Side-chain replacements in a nanobody designed against a Fis family regulator

The starting design is a 112-residue nanobody, modelled with its CDRs and part of its framework against a Fis family transcriptional regulator from Mycobacteroides abscessus, or possibly one domain of that protein. Every structure and every effect on binding described here is computed, and none has been measured.

Target sequence: MESGIRNIVLRVVHEVGSVIAVDEISTEAIRAAVTADSGAFGVALEAASLEAAIDVWITQLSNRSFSPAQRARLILTVQRGTSPFTQEIRLLHAALLRASGFDANDAAVAAHDSGASFTDIGAVLGISRQAAGFRINKLKARYG

Starting nanobody: EVQLVESGGGLVQAGGSLRLSCVASGITLDDYYLAWYRQPPGNERDWVATIEDDTLSYADSVKGRFTVSRDNAKNTLYLQMNSLEPEDTATYYCWDKDNRIWGQGTLVTVSS

Residues are numbered sequentially along each chain, with no antibody numbering scheme. The nanobody sits over target residues H112 to D120, where a short loop joins two helices. In CDR1, Y33 hydrogen-bonds to the backbone of target G115 and rests on S117. In CDR2, E52 hydrogen-bonds to target H112 and the F118 backbone, D53 forms a salt bridge with R129, and T55 lies against F118. K97 of CDR3 pairs with target D120. From the framework, W47 covers target D113 to G115, Y37 hydrogen-bonds to Q87, and E44 meets P84. Each mutant is made from, and compared with, the best design so far, called the baseline.

1. S57D, in CDR2, is strongly disfavored by the calculation. The original serine only grazes target H112, yet with aspartate the nanobody has no reliable placement. Target D113 lies nearby, so repulsion between carboxylates is a plausible cause. The starting design remains the baseline.

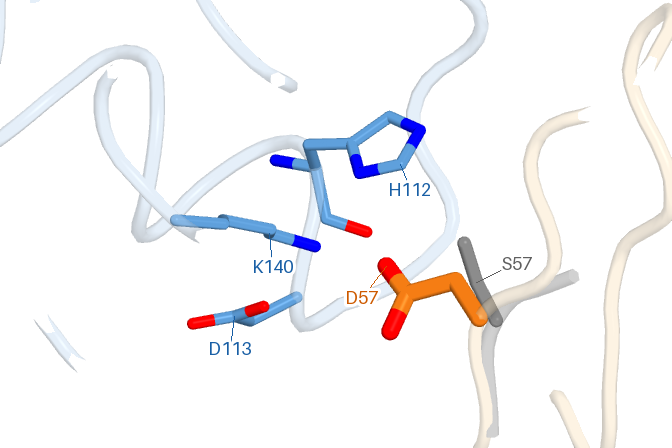
S57D laid onto the earlier pose near target H112, D113 and K140, with the old side chain gray, the new one orange and target residues blue. In every panel, a dashed line is a polar contact in that particular model; the description keeps to bonds found in a majority of the models.

2. Y33H, E52D and Y58L together come out far behind in the prediction and are dropped. In the baseline, Y33 and E52 hydrogen-bond to the target's central stretch, while Y58 brushes target D113. The mutant's pose is uncertain. Shorter side chains at 33 and 52 may fall short of their partners, but the three effects cannot be separated here.

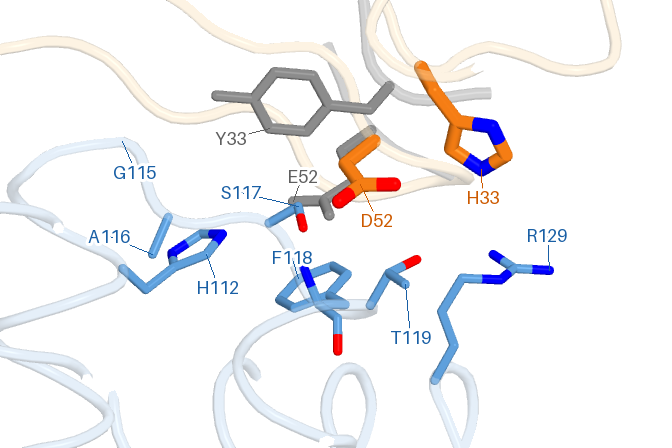
E52D and Y33H laid onto the earlier pose, with target H112, G115, S117 and F118.

3. T55I, in CDR2, gives a large predicted gain. Threonine lies against target F118 and hydrogen-bonds to N137. Isoleucine keeps the F118 contact and gives up the hydrogen bond, while framework D46 comes to rest on target P84. A larger nonpolar side chain probably suits the neighboring phenyl ring, and a hydrogen bond that water could also supply may be worth little. I55 enters the baseline.

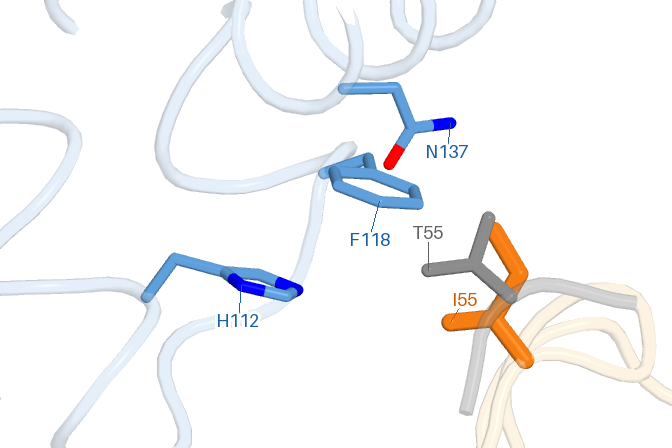
T55I beside target H112, F118 and N137.

4. The mutant combining Y32Q, I55Q and S57Q ranks far worse, and the baseline stands. It removes the CDR1 tyrosine that lies against target R129, puts a polar amide in place of the isoleucine on F118, and lengthens the side chain near H112. No dependable pose emerges, and any of these replacements could be responsible.

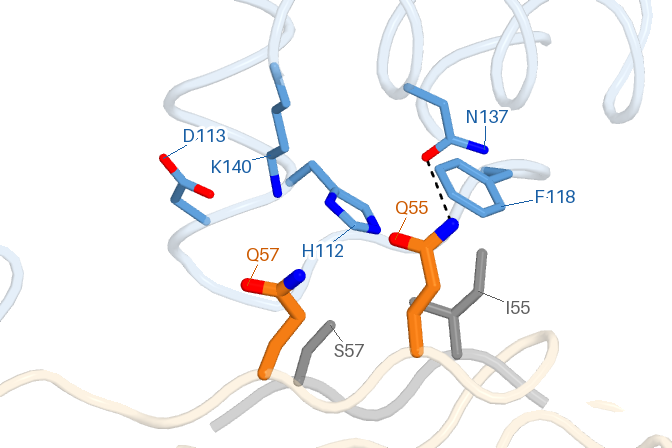
I55Q and S57Q with target H112, D113, F118, N137 and K140.

5. S57N leaves the prediction essentially level. Where serine makes only glancing contact with target H112, asparagine hydrogen-bonds to that residue's backbone. The new bond may merely repay the cost of taking the amide out of water. Since asparagine is nearly the shape of aspartate, the contrast with S57D points to charge as that mutant's difficulty. The baseline keeps serine.

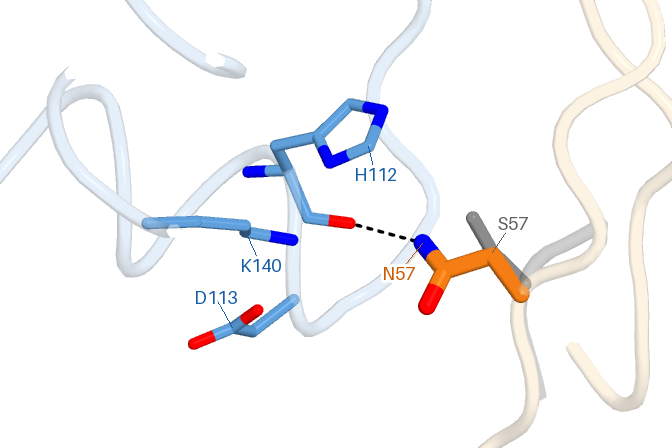
S57N near target H112, D113 and K140.

6. Y32R, E52V and S57Q jointly bring a large predicted loss and are not retained. Arginine puts a positive charge where tyrosine meets target R129, valine cannot make the glutamate's hydrogen bonds to H112 and the F118 backbone, and glutamine adds length near H112. Each is a possible liability, and the unsettled pose does not distinguish among them.

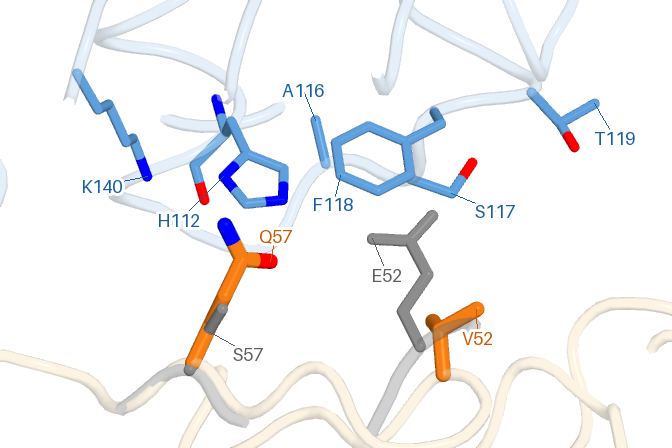
E52V and S57Q laid onto the earlier pose, with target H112, S117, F118 and K140.

7. Y32W comes out far behind in the prediction, so tyrosine stays. Its ring lies against target R129, a common arrangement for an aromatic group and an arginine. Tryptophan can pair with arginine too, but this mutant finds no convincing position on the target. Aromatic character alone seems insufficient, and the larger ring may not fit.

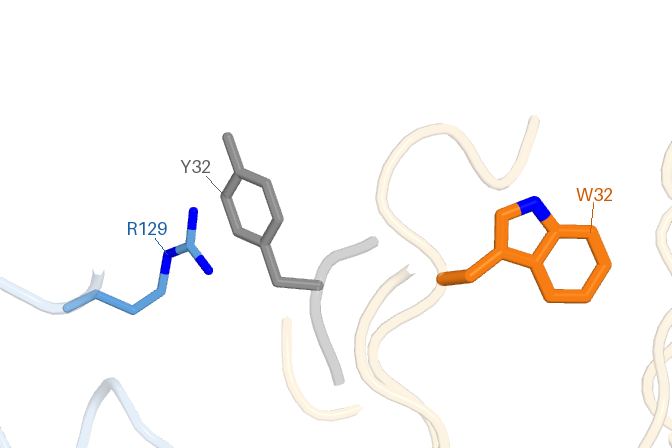
Y32W laid onto the earlier pose beside target R129.

8. E52M is heavily disfavored by the calculation and is discarded. The glutamate lies along target S117 and F118 while hydrogen-bonding to H112 and the F118 backbone. Methionine has similar length but no carboxylate, and the complex is no longer modelled with confidence. This suggests that the site needs the polar end group as well as a chain to fill the space.

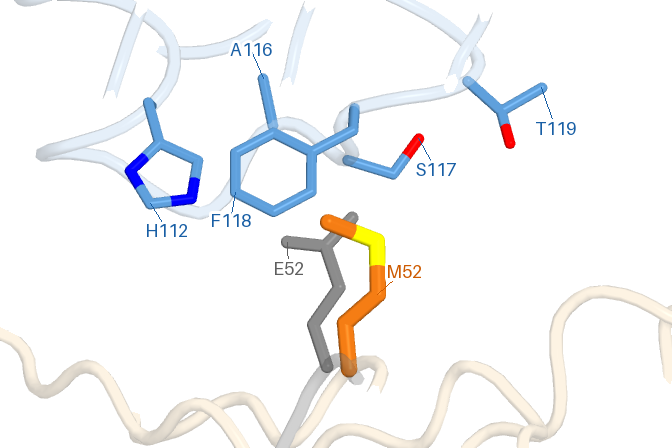
E52M laid onto the earlier pose, with target H112 and A116 to T119.

9. With S57G, the design ranks far worse and the baseline is unchanged. The pose becomes doubtful, which the loss of serine's faint contact with target H112 hardly explains. Glycine allows more backbone freedom and may loosen the part of CDR2 that positions E52 and D53.

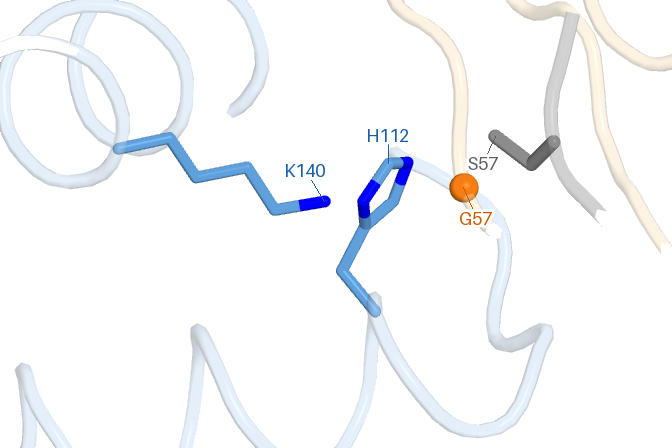
S57G near target H112 and K140.

10. D31N, in CDR1, comes out ahead in the prediction and is carried forward. Neither aspartate nor asparagine has a persistent contact with the target, so the contacts do not account for the result. Removing a negative charge might alter the loop's conformation or its longer-range electrostatics. The baseline now carries N31 and I55.

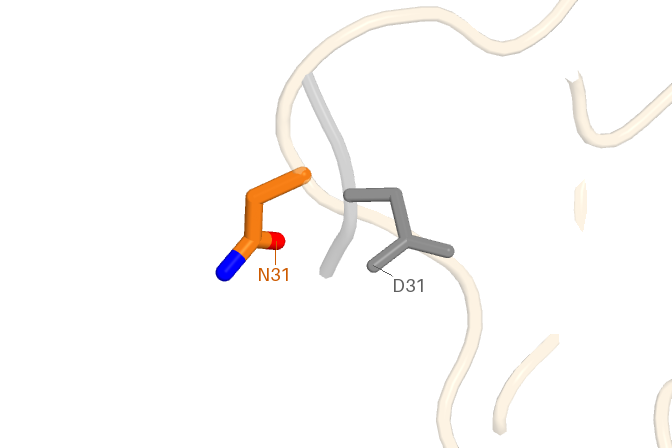
D31N, with no target residue close enough to be drawn.

11. Y32F produces a large predicted loss and is set aside. Tyrosine rests on target R129, whereas phenylalanine holds no steady contact with the target, and framework D46 also leaves target P84. Only a hydroxyl has been removed. It may help to orient the ring or the loop, although no hydrogen bond from it to the target is seen.

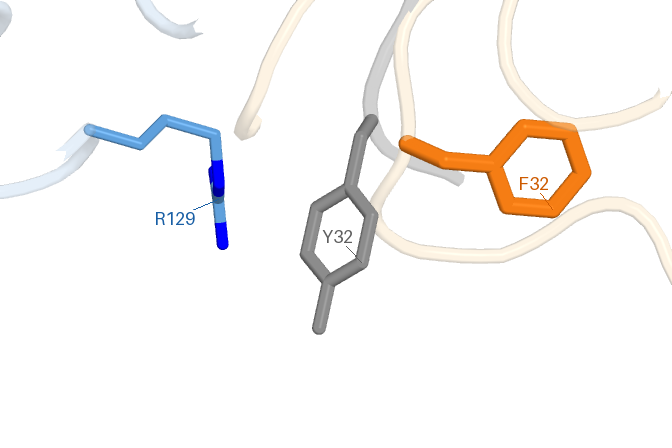
Y32F beside target R129.

12. The Y33W mutant ranks far worse, leaving the baseline as it is. Tyrosine hydrogen-bonds to the backbone of target G115 and lies on S117, while the tryptophan mutant cannot be placed reliably. The indole is broader and carries its hydrogen-bond donor in a different place, so it probably cannot reproduce that close approach to the target loop.

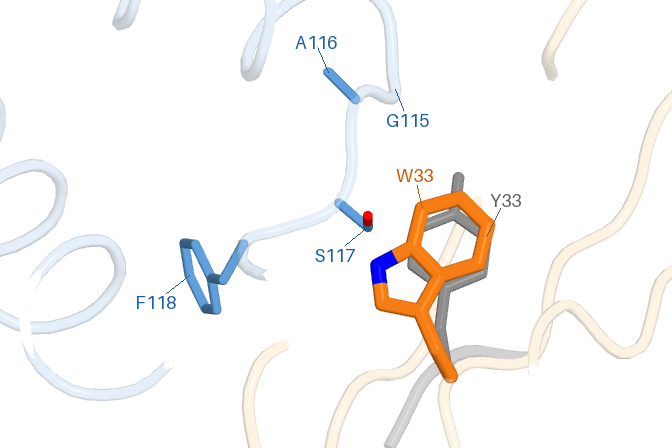
Y33W laid onto the earlier pose, with target G115 to F118.

13. E52D, this time alone, falls far behind in the prediction and is not kept. Aspartate still touches target F118 and hydrogen-bonds to its backbone, but the glutamate's bond to H112 and its contact with S117 are gone. Framework D46 also loses target P84. With the charge unchanged, the likely cause is reach: one methylene fewer leaves the carboxylate unable to bridge H112 and F118.

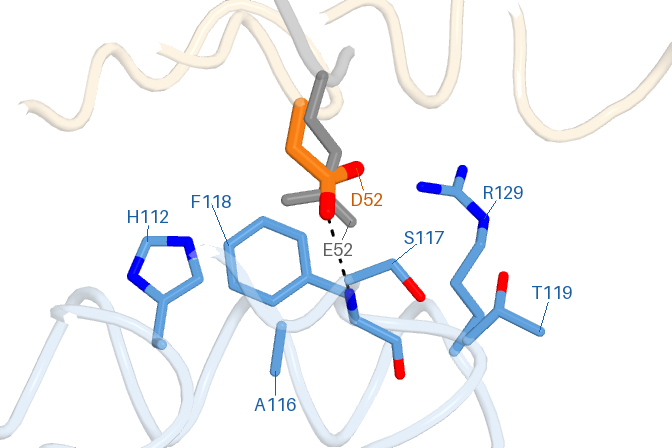
E52D among target H112, S117, F118 and R129.

14. The calculation strongly disfavors Y33F, and tyrosine is retained. Phenylalanine keeps a ring that could lie on target S117 but lacks the hydroxyl to bond with the G115 backbone, and no trustworthy pose results. Taken with Y33W, this suggests that position 33 needs a donor held at just the distance tyrosine provides.

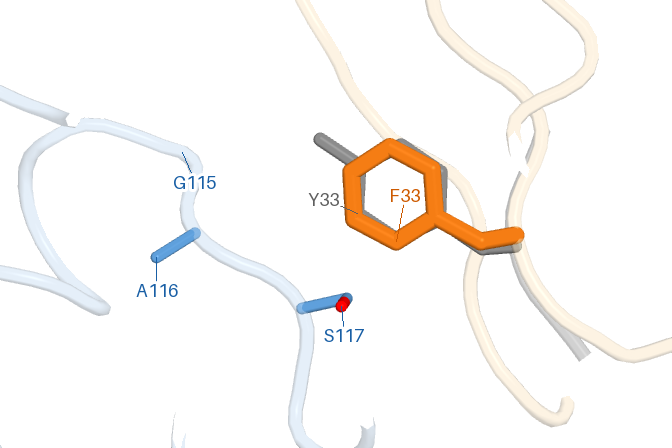
Y33F beside target G115, A116 and S117.

15. Y32D, S57P and K97F together give a large predicted loss, and none is adopted. They remove the ring on target R129, constrain the CDR2 backbone near H112, and take away the lysine that rests on S117 and forms a salt bridge with D120. The binding arrangement is left undefined. Phenylalanine cannot compensate the charge of target D120, but its share of the loss is unknown.

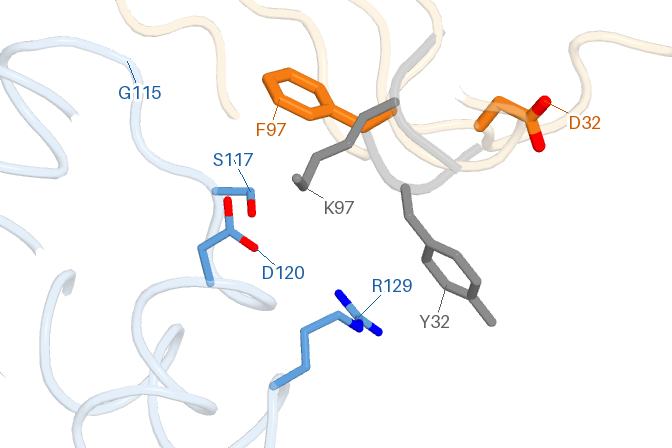
K97F and Y32D laid onto the earlier pose, with target G115, S117, D120 and R129.

16. D53Y ranks far worse and does not enter the baseline. The aspartate forms a salt bridge with target R129, and with tyrosine the model settles on no clear pose. Although a tyrosine at position 32 lies against the same arginine, position 53 appears to need the negative charge, the smaller size, or both.

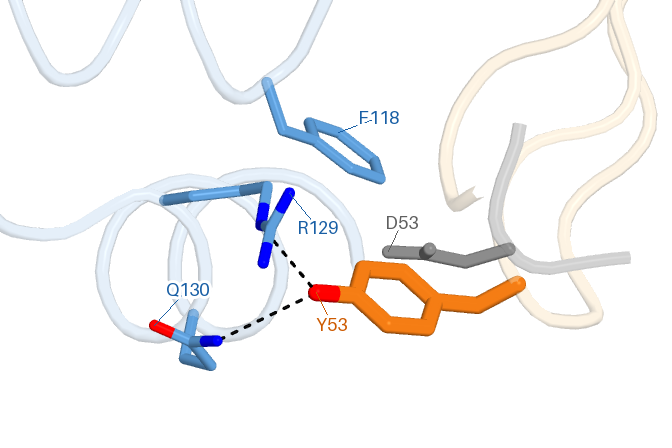
D53Y near target F118, R129 and Q130.

17. D30G, L56E and S57N together are favored by the calculation, and all three join the baseline. Positions 30 and 56 have no steady target contact before or after. N57 again hydrogen-bonds to the backbone of target H112, while I55 loses its contact with F118. Because S57N alone made no difference on an earlier baseline, that bond cannot simply be credited. The gain belongs to the combination, and the contacts leave it largely unexplained.

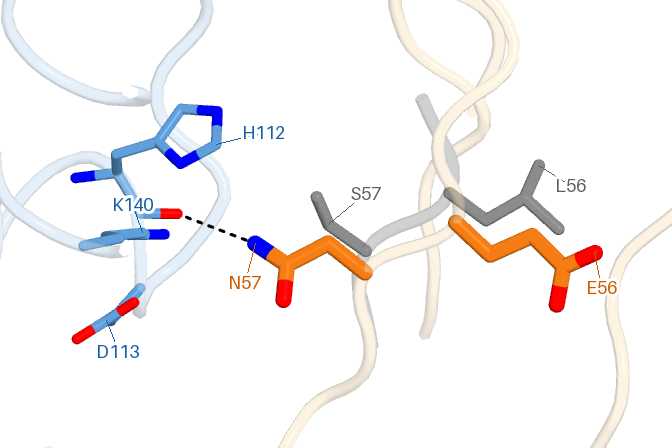
S57N and L56E with target H112, D113 and K140.

18. Y32G comes out behind in the prediction, and the baseline is kept. Glycine scarcely reaches target R129, where tyrosine lay against it. Elsewhere, Y33 settles on target G115, I55 regains F118, and N57 gains a hydrogen bond to H112. In the framework, however, E44 loses the salt bridge to target R64 and the contact with F85 that it makes in this baseline, and D46 leaves P84. The pattern suggests that the whole nanobody shifts when the ring is removed.

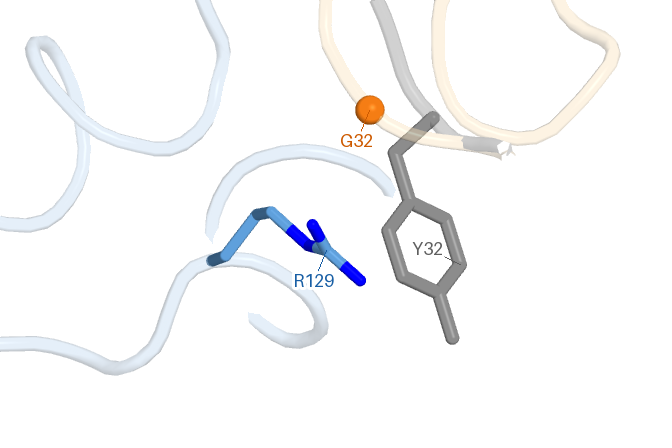
Y32G beside target R129.

The best design overall is mutant 17, which carries D30G, D31N, T55I, L56E and S57N. It ranks far better than the starting design in the prediction, and its interface is modelled with confidence.

Final nanobody: EVQLVESGGGLVQAGGSLRLSCVASGITLGNYYLAWYRQPPGNERDWVATIEDDIENYADSVKGRFTVSRDNAKNTLYLQMNSLEPEDTATYYCWDKDNRIWGQGTLVTVSS

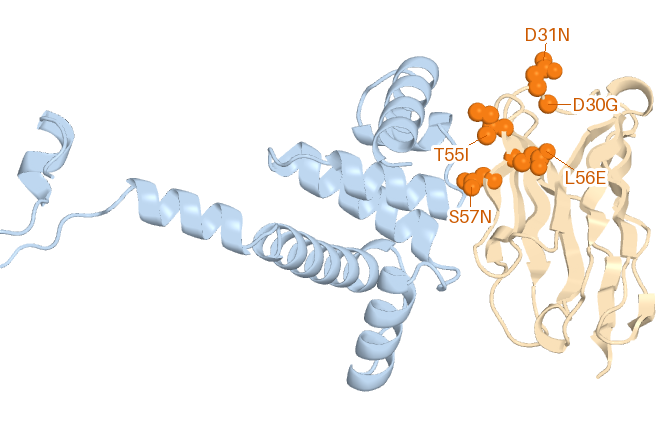
The whole final complex, with the target pale blue, the nanobody pale orange and the side chains that differ from the start as orange spheres.

Against this target, the predictions favor precise polar contacts along the stretch from H112 to F118. The nanobody is best served by glutamate at 52, long enough to bridge target H112 and the F118 backbone, and by tyrosine at 33, bonded to the G115 backbone. At target R129, the calculation prefers tyrosine at 32 and aspartate at 53. Even the conservative replacements Y32F, Y33F and E52D bring large predicted losses, and tryptophan suits neither tyrosine position.

Lysine at 97 complements target D120, although it is never replaced alone. The framework completes the modelled interface, with W47 on target D113 to G115, Y37 on Q87, D46 on P84, and E44 on R64, P84 and F85. These framework positions are not varied, so their side-chain preferences are untested.

The predicted gains come from the periphery. Isoleucine is favored over threonine at 55, even though its contact with target F118 does not persist in the final design, and asparagine is favored over aspartate at 31. Glycine at 30 and glutamate at 56 are supported only together with N57. Position 57 accepts a small, neutral, polar side chain, serine or asparagine, and the predictions argue against aspartate or glycine there.